Scientist: The target is a GIY-YIG nuclease family protein, with this sequence: MAKEYFVISVNHTTRHNRYIILWAENDAGYCGRIEAAGRYAEDRILSHLRYYNSGCDTVAVPCEVLERFAEPVEKKFFDTEGGKWVINCRKNWLEILKHTICKPQHKPEPEYKGSRRKQEA

The starting design is a 90-residue minibinder: GEAERELERIIRAYIAQYSAAMEAAAAEVDEYDEESFLEFNAITERFIERILGAVRRFPGLSPAVKRRLSDYLFDRMREIFEEIEERFGQ

The two are predicted to dock like this:
Amino acid sequence: MAKEYFVISVNHTTRHNRYIILWAENDAGYCGRIEAAGRYAEDRILSHLRYYNSGCDTVAVPCEVLERFAEPVEKKFFDTEGGKWVINCRKNWLEILKHTICKPQHKPEPEYKGSRRKQEA
Amino acid sequence: GEAERELERIIRAYIAQYSAAMEAAAAEVDEYDEESFLEFNAITERFIERILGAVRRFPGLSPAVKRRLSDYLFDRMREIFEEIEERFGQ
Repeated sequence: MAKEYFVISVNHTTRHNRYIILWAENDAGYCGRIEAAGRYAEDRILSHLRYYNSGCDTVAVPCEVLERFAEPVEKKFFDTEGGKWVINCRKNWLEILKHTICKPQHKPEPEYKGSRRKQEA
Repeated sequence: GEAERELERIIRAYIAQYSAAMEAAAAEVDEYDEESFLEFNAITERFIERILGAVRRFPGLSPAVKRRLSDYLFDRMREIFEEIEERFGQ
């Protein structure tokens, strides 16, 4: 079986998000549900690592990694029901970062509830 | 061109609606607590889910343009949420 990857938006997932933001197929947008996320071929990811696995904006992980801990979307959370999401939390990010396709260009600094925030005057 | 300006107008309208929804919720808060954060979070995620679908389906624009406009959207929504948190000493 050819290995497929999800592309995770590091830069658009913030501490204010319950779930981790994913890329849709063909670089054509973002989504919060696994079922809407693009499944990228390994050779596509490897050919454009600075784009799909930059670390600061994106990381690419095997689909099975996220699928292991994806959870059903909470009822009545979205306007439409169904699907699965990946909770935006420290535990999930630690697992994600262990399984990126390779070491990202820049060190990822994911944000989730409880991560360090900038102090503001 | 014209398609980019149209999506930009749509995004700005969503940001305005998001701001209004967040302010309405903030007006009901006496003391900021975990339930307040979860309510603001739910509003934020519902608005993100709506607009992400619209941007994804919008015709005639390159992925680079869509991502640039999405960056603007995410930055503005983050700023609005943070401004509310600052108001409550968070």

Colleague: Every structure and outcome here is a computational prediction, with nothing measured in an assay.

Scientist: What does E85Q do, in the binder's helix 3?

Colleague: Predicted affinity falls, so the starting design remains the parent sequence. E85 forms salt bridges with target R15 and R117 and a hydrogen bond to target H16, while glutamine makes no lasting contact. The side chains are similar in size, which suggests the negative charge matters beside these arginines.

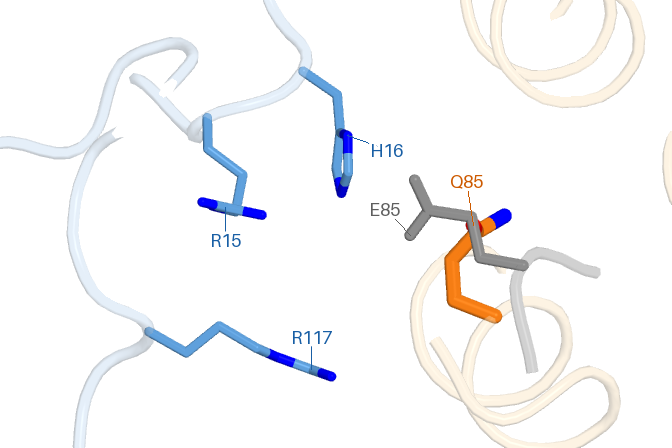
E85Q near target R15, H16 and R117, with the old side chain gray, the new one orange and target residues blue. The close-ups each come from a single predicted structure, whose polar contacts are dashed; a bond that most other predictions lack is treated as absent in the text.

Scientist: What about E45N/F74H/R78Y, across helices 2 and 3?

Colleague: It ranks worse and is dropped. N45 bonds to the target's backbone but lacks the glutamate's hydrogen bonds to target N17 and Y19. H74 keeps target H12 and loses Y30, while Y78 trades a salt bridge with target E111 for contacts with H16 and N17. Any of these swaps could be responsible.

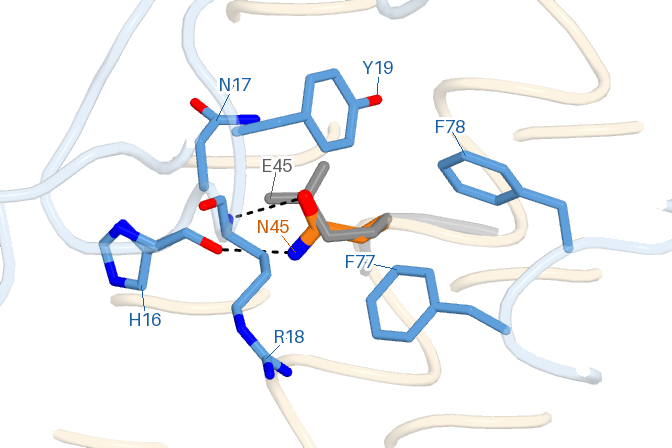
E45N among target H16, N17, R18 and Y19.

Scientist: How does R50E/L52P/E82I fare?

Colleague: Far worse, so the parent sequence stays. There, R50 pairs with target D79, E82 pairs with target R15, and L52 rests on target Y30 and C31. The variant cannot be placed reliably, so its contacts are unknown. Plausibly, E50 repels the aspartate, I82 forfeits a charge pair, and proline disrupts helix 2.

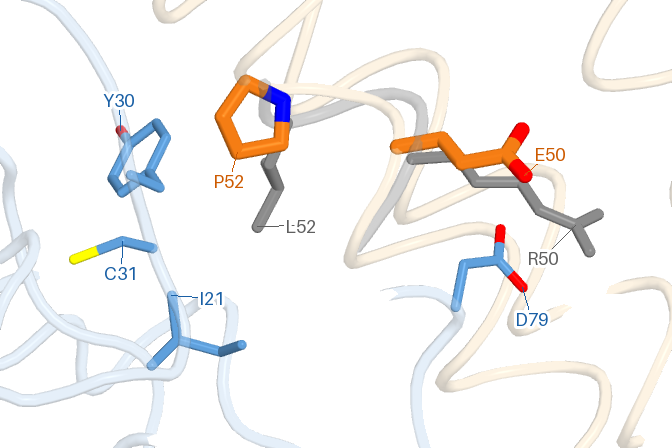
L52P and R50E overlaid on the parent's pose, near target Y30, C31 and D79.

Scientist: And T44F, in helix 2?

Colleague: It is predicted to strengthen binding, and joins the parent sequence. Threonine has no persistent contact, whereas phenylalanine lies against target H16 and N17. The larger ring probably covers a surface that threonine is too short to reach.

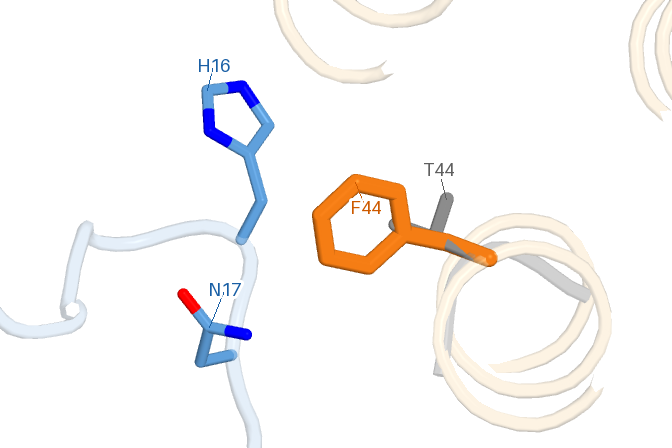
T44F beside target H16 and N17.

Scientist: What happens with N41R, a turn earlier?

Colleague: Predicted affinity rises, and R41 is carried forward. Asparagine hydrogen-bonds to the backbone of target H16 and touches R18. Arginine rests against H16, with its positive charge near that of R18. Binder P63 gains target N26, but binder E45 and E49 lose some interactions. These contacts don't readily explain the gain.

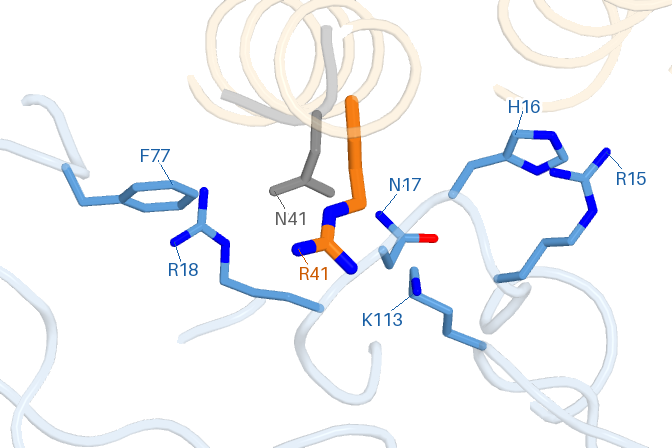
N41R near target H16, N17 and R18.

Scientist: Next door, what does A42D change?

Colleague: The design ranks about the same, so alanine stays. A42 has no stable partner, and aspartate adds a salt bridge with target R18. The cost of drawing charged groups out of water may offset their attraction.

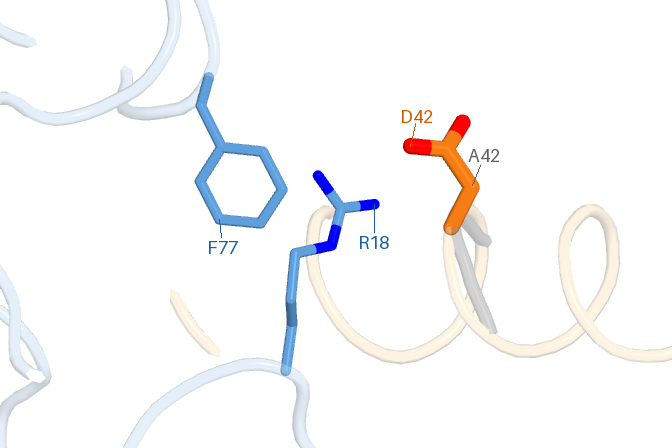
A42D with target R18 and F77.

Scientist: What about E45F on its own?

Colleague: Predicted affinity falls sharply, and glutamate is retained. In this parent sequence, E45 makes both a salt bridge and a backbone hydrogen bond with target R18. Phenylalanine touches target H16, N17, Y19 and F77 but can make neither polar interaction. Extra packing apparently cannot replace them.

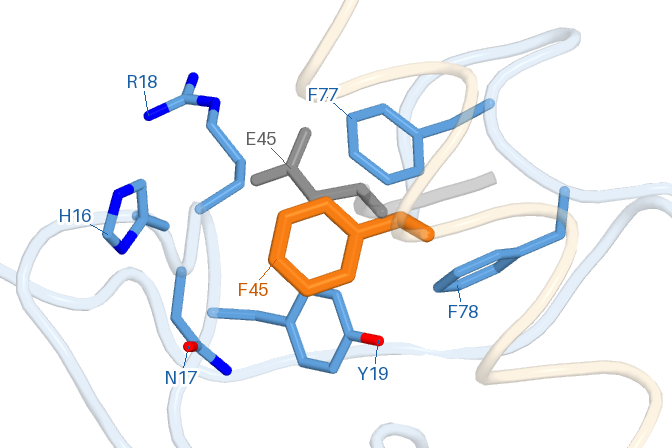
E45F among target H16, N17, R18, Y19 and F77.

Scientist: And I48Y, further along helix 2?

Colleague: That design ranks far worse and is set aside. Isoleucine only grazes target Y19. Tyrosine reaches target I21, while binder F74 loses its contacts with target I21 and Y30. The bulkier ring may crowd its neighbor, so a lightly contacting position need not have room to spare.

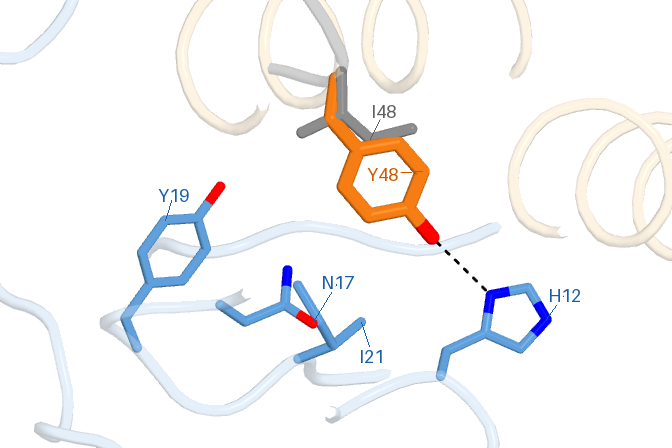
I48Y near target H12, Y19 and I21.

Scientist: How does E45D/E49Q/F74Y come out?

Colleague: It is predicted to weaken binding, and none of it is kept. The shorter D45 retains the charge but loses the bonds to target R18, hinting that reach matters too. Q49 keeps target F78 but loses Y19. Y74 touches the same target residues as phenylalanine: H12, I21 and Y30. The individual effects can't be separated.

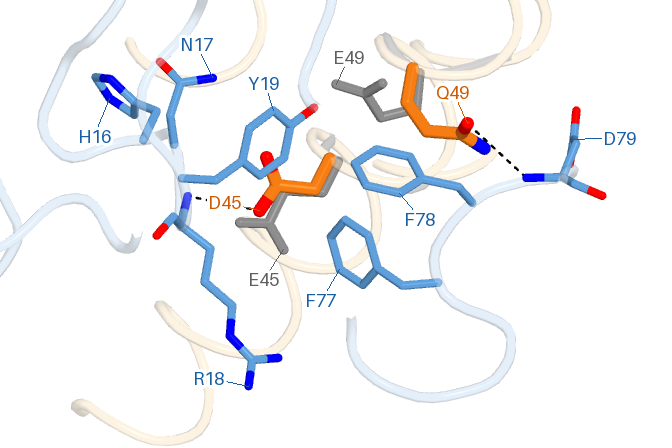
E45D and E49Q with target R18, Y19, F77 and F78.

Scientist: What of R41H/E49G/L52I, all in helix 2?

Colleague: Predicted affinity falls a long way, leaving the parent sequence in place. H41 gains a hydrogen bond to the backbone of target H16. However, glycine gives up most of E49's contact with target Y19 and F78 and may loosen the helix. Position 52 shifts from target Y30 to C31, and binder R56 loses its bond to the Y30 backbone. The damage may be shared.

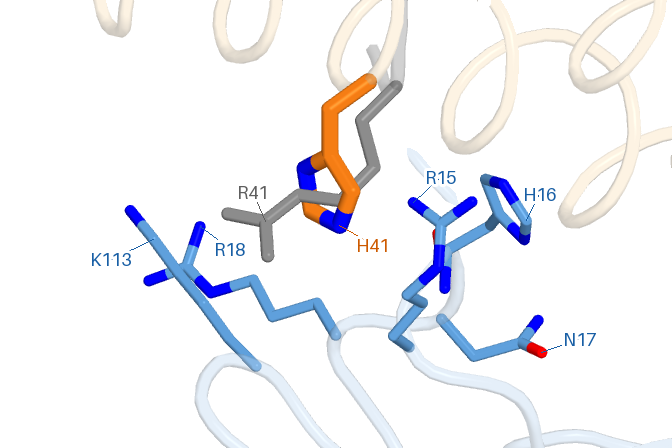
R41H beside target H16, N17 and R18.

Scientist: And E45Y/E49Y/K66F?

Colleague: This ranks far worse and is discarded. Y49 makes broad contact, including target I21, G32, F78 and W85. Yet Y45 lacks the glutamate's polar bonds to target R18, and position 66 in helix 3 leaves target A28 to just brush G29. Binder R56 also sits near the like charge of target R33. A useful swap could be hidden among such losses.

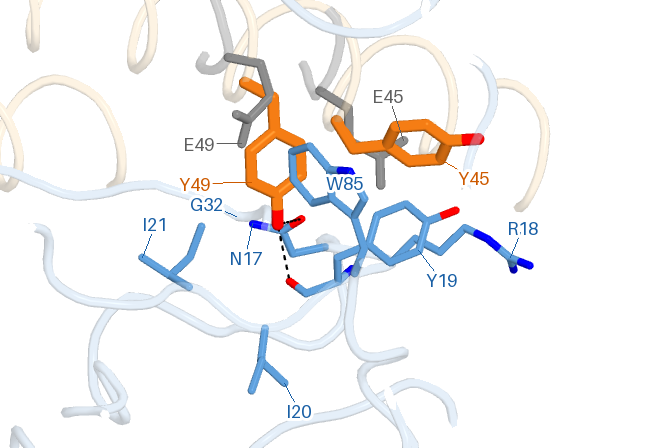
E49Y and E45Y among target R18, Y19, I21, G32 and W85.

Scientist: What does F37L/E45Y/D75F give?

Colleague: It is predicted to weaken binding greatly, so the parent sequence holds. The smaller L37 in helix 2 nearly loses target K113. D75 in helix 3 skims target H12, and F75 finds no steady partner. Y45 stays against target Y19 and F77 but loses R18, a likely contributor given the result for E45F alone.

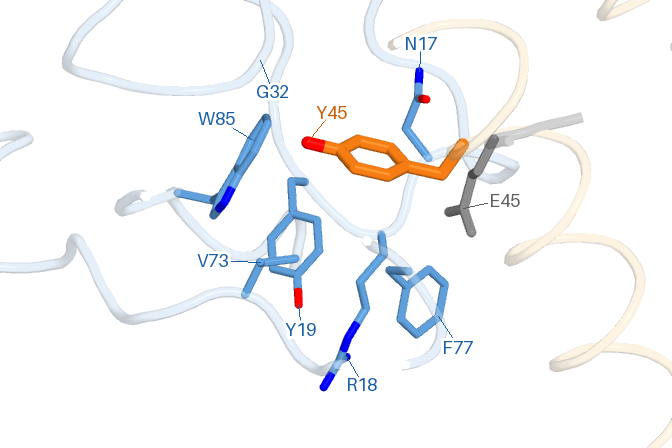
E45Y near target R18, Y19 and F77.

Scientist: How about E45N/E49L/E85Y?

Colleague: Predicted affinity falls, and these swaps are left behind. L49 gives up target Y19 and sits against F78 and W85. N45 bonds to the backbone of target H16 and R18, and Y85 leans on target R15, but neither can form the glutamates' salt bridges. That fits the single swaps at 45 and 85, though leucine's effect remains unknown.

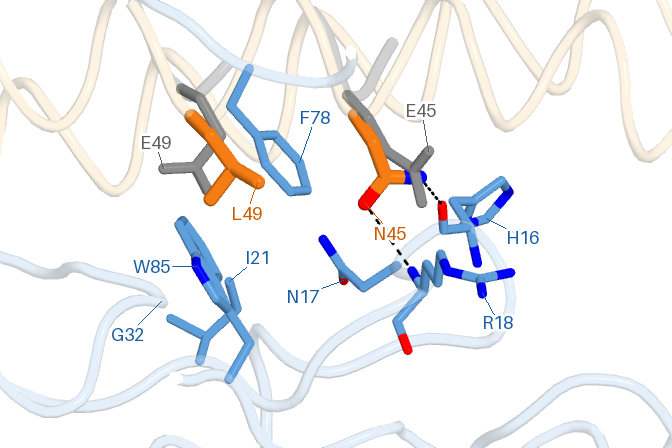
E45N and E49L with target H16, R18, F78 and W85.

Scientist: What happens with E49F/R67K/R78T?

Colleague: It ranks better and becomes the parent sequence. F49 exchanges target Y19 for I21, G32, F78 and W85, a largely nonpolar patch that should suit a phenyl ring. In helix 3, K67 keeps target W23 and Y30 and adds a hydrogen bond to Y30, while losing D27 and Y51. T78 scarcely reaches target T14 and H16, where arginine rested. The new packing at 49 is a plausible cause, but no design isolates it.

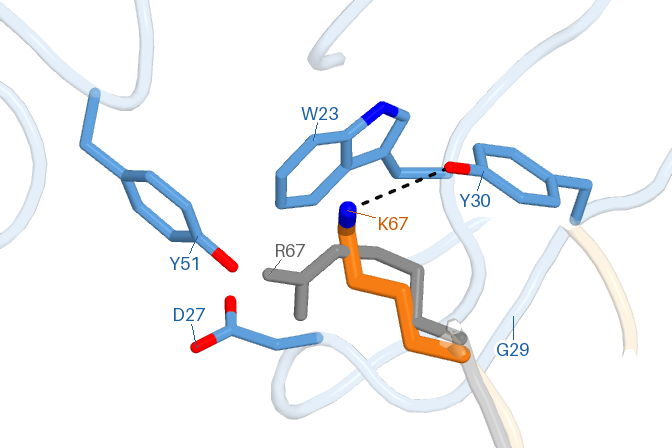
R67K among target W23, D27, Y30 and Y51.

Scientist: Returning to position 44, what does F44H do?

Colleague: Predicted affinity is essentially unchanged, and F44 stays. Phenylalanine touches target H16 and N17, while histidine keeps only H16. Together with T44F, this suggests that having a ring against H16 is the useful feature.

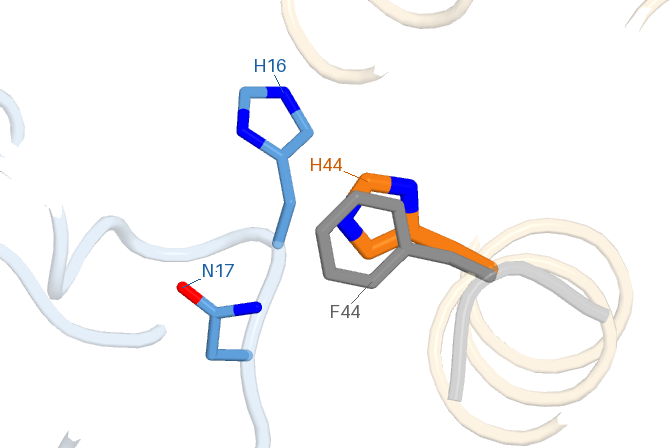
F44H beside target H16 and N17.

Scientist: And D75Y, in helix 3?

Colleague: It ranks about level with the parent sequence and isn't adopted. Aspartate only brushes target H12, whereas tyrosine lies against it and hydrogen-bonds to target N11. Meanwhile binder R56 loses target C31, so the changes may cancel.

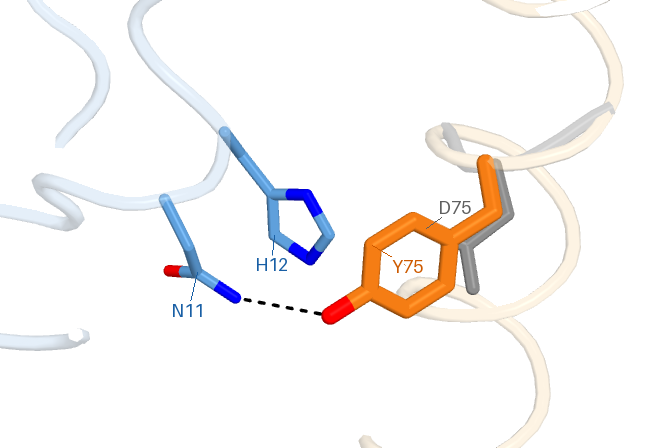
D75Y with target N11 and H12.

Scientist: Which design is best overall?

Colleague: The one carrying N41R/T44F/E49F/R67K/R78T, which ranks far better than the start and has a confidently predicted interface: GEAERELERIIRAYIAQYSAAMEAAAAEVDEYDEESFLEFRAIFERFIFRILGAVRRFPGLSPAVKKRLSDYLFDRMTEIFEEIEERFGQ

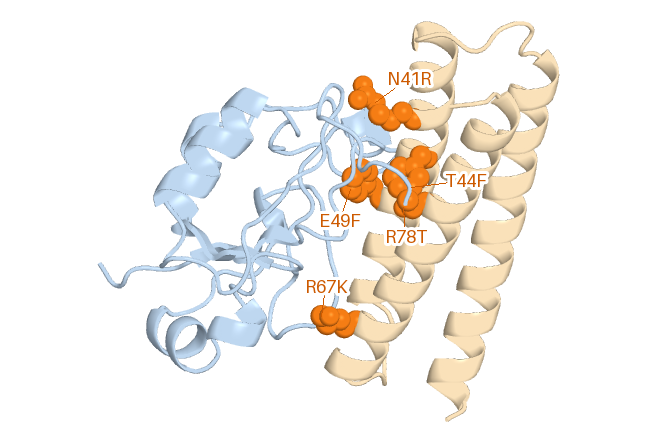
The final complex, with the target pale blue, the binder pale orange and side chains that differ from the start as orange spheres.

Scientist: So what does this target want from a binder?

Colleague: The predictions favor aromatic packing and well-placed charges along helices 2 and 3. Single swaps give the clearest support for glutamate at 45 beside target R18, glutamate at 85 beside target R15, and a ring at 44 against target H16. Arginine at 41 also helps, for unclear reasons.

The best design sets F49 against target I21, G32, F78 and W85, and K67 against target W23 and Y30, although those swaps are supported only jointly with T78. Binder L52 and F74 supply nonpolar packing on target Y30, binder R56 and D71 hydrogen-bond to it, and binder E34 and R50 pair with target K113 and D79.

The predictions argue against replacing the glutamates at 45 and 85, putting a bulky tyrosine at 48 and, less certainly, introducing proline or glycine into helix 2. Added contacts alone, as at 42 and 75, need not raise predicted affinity.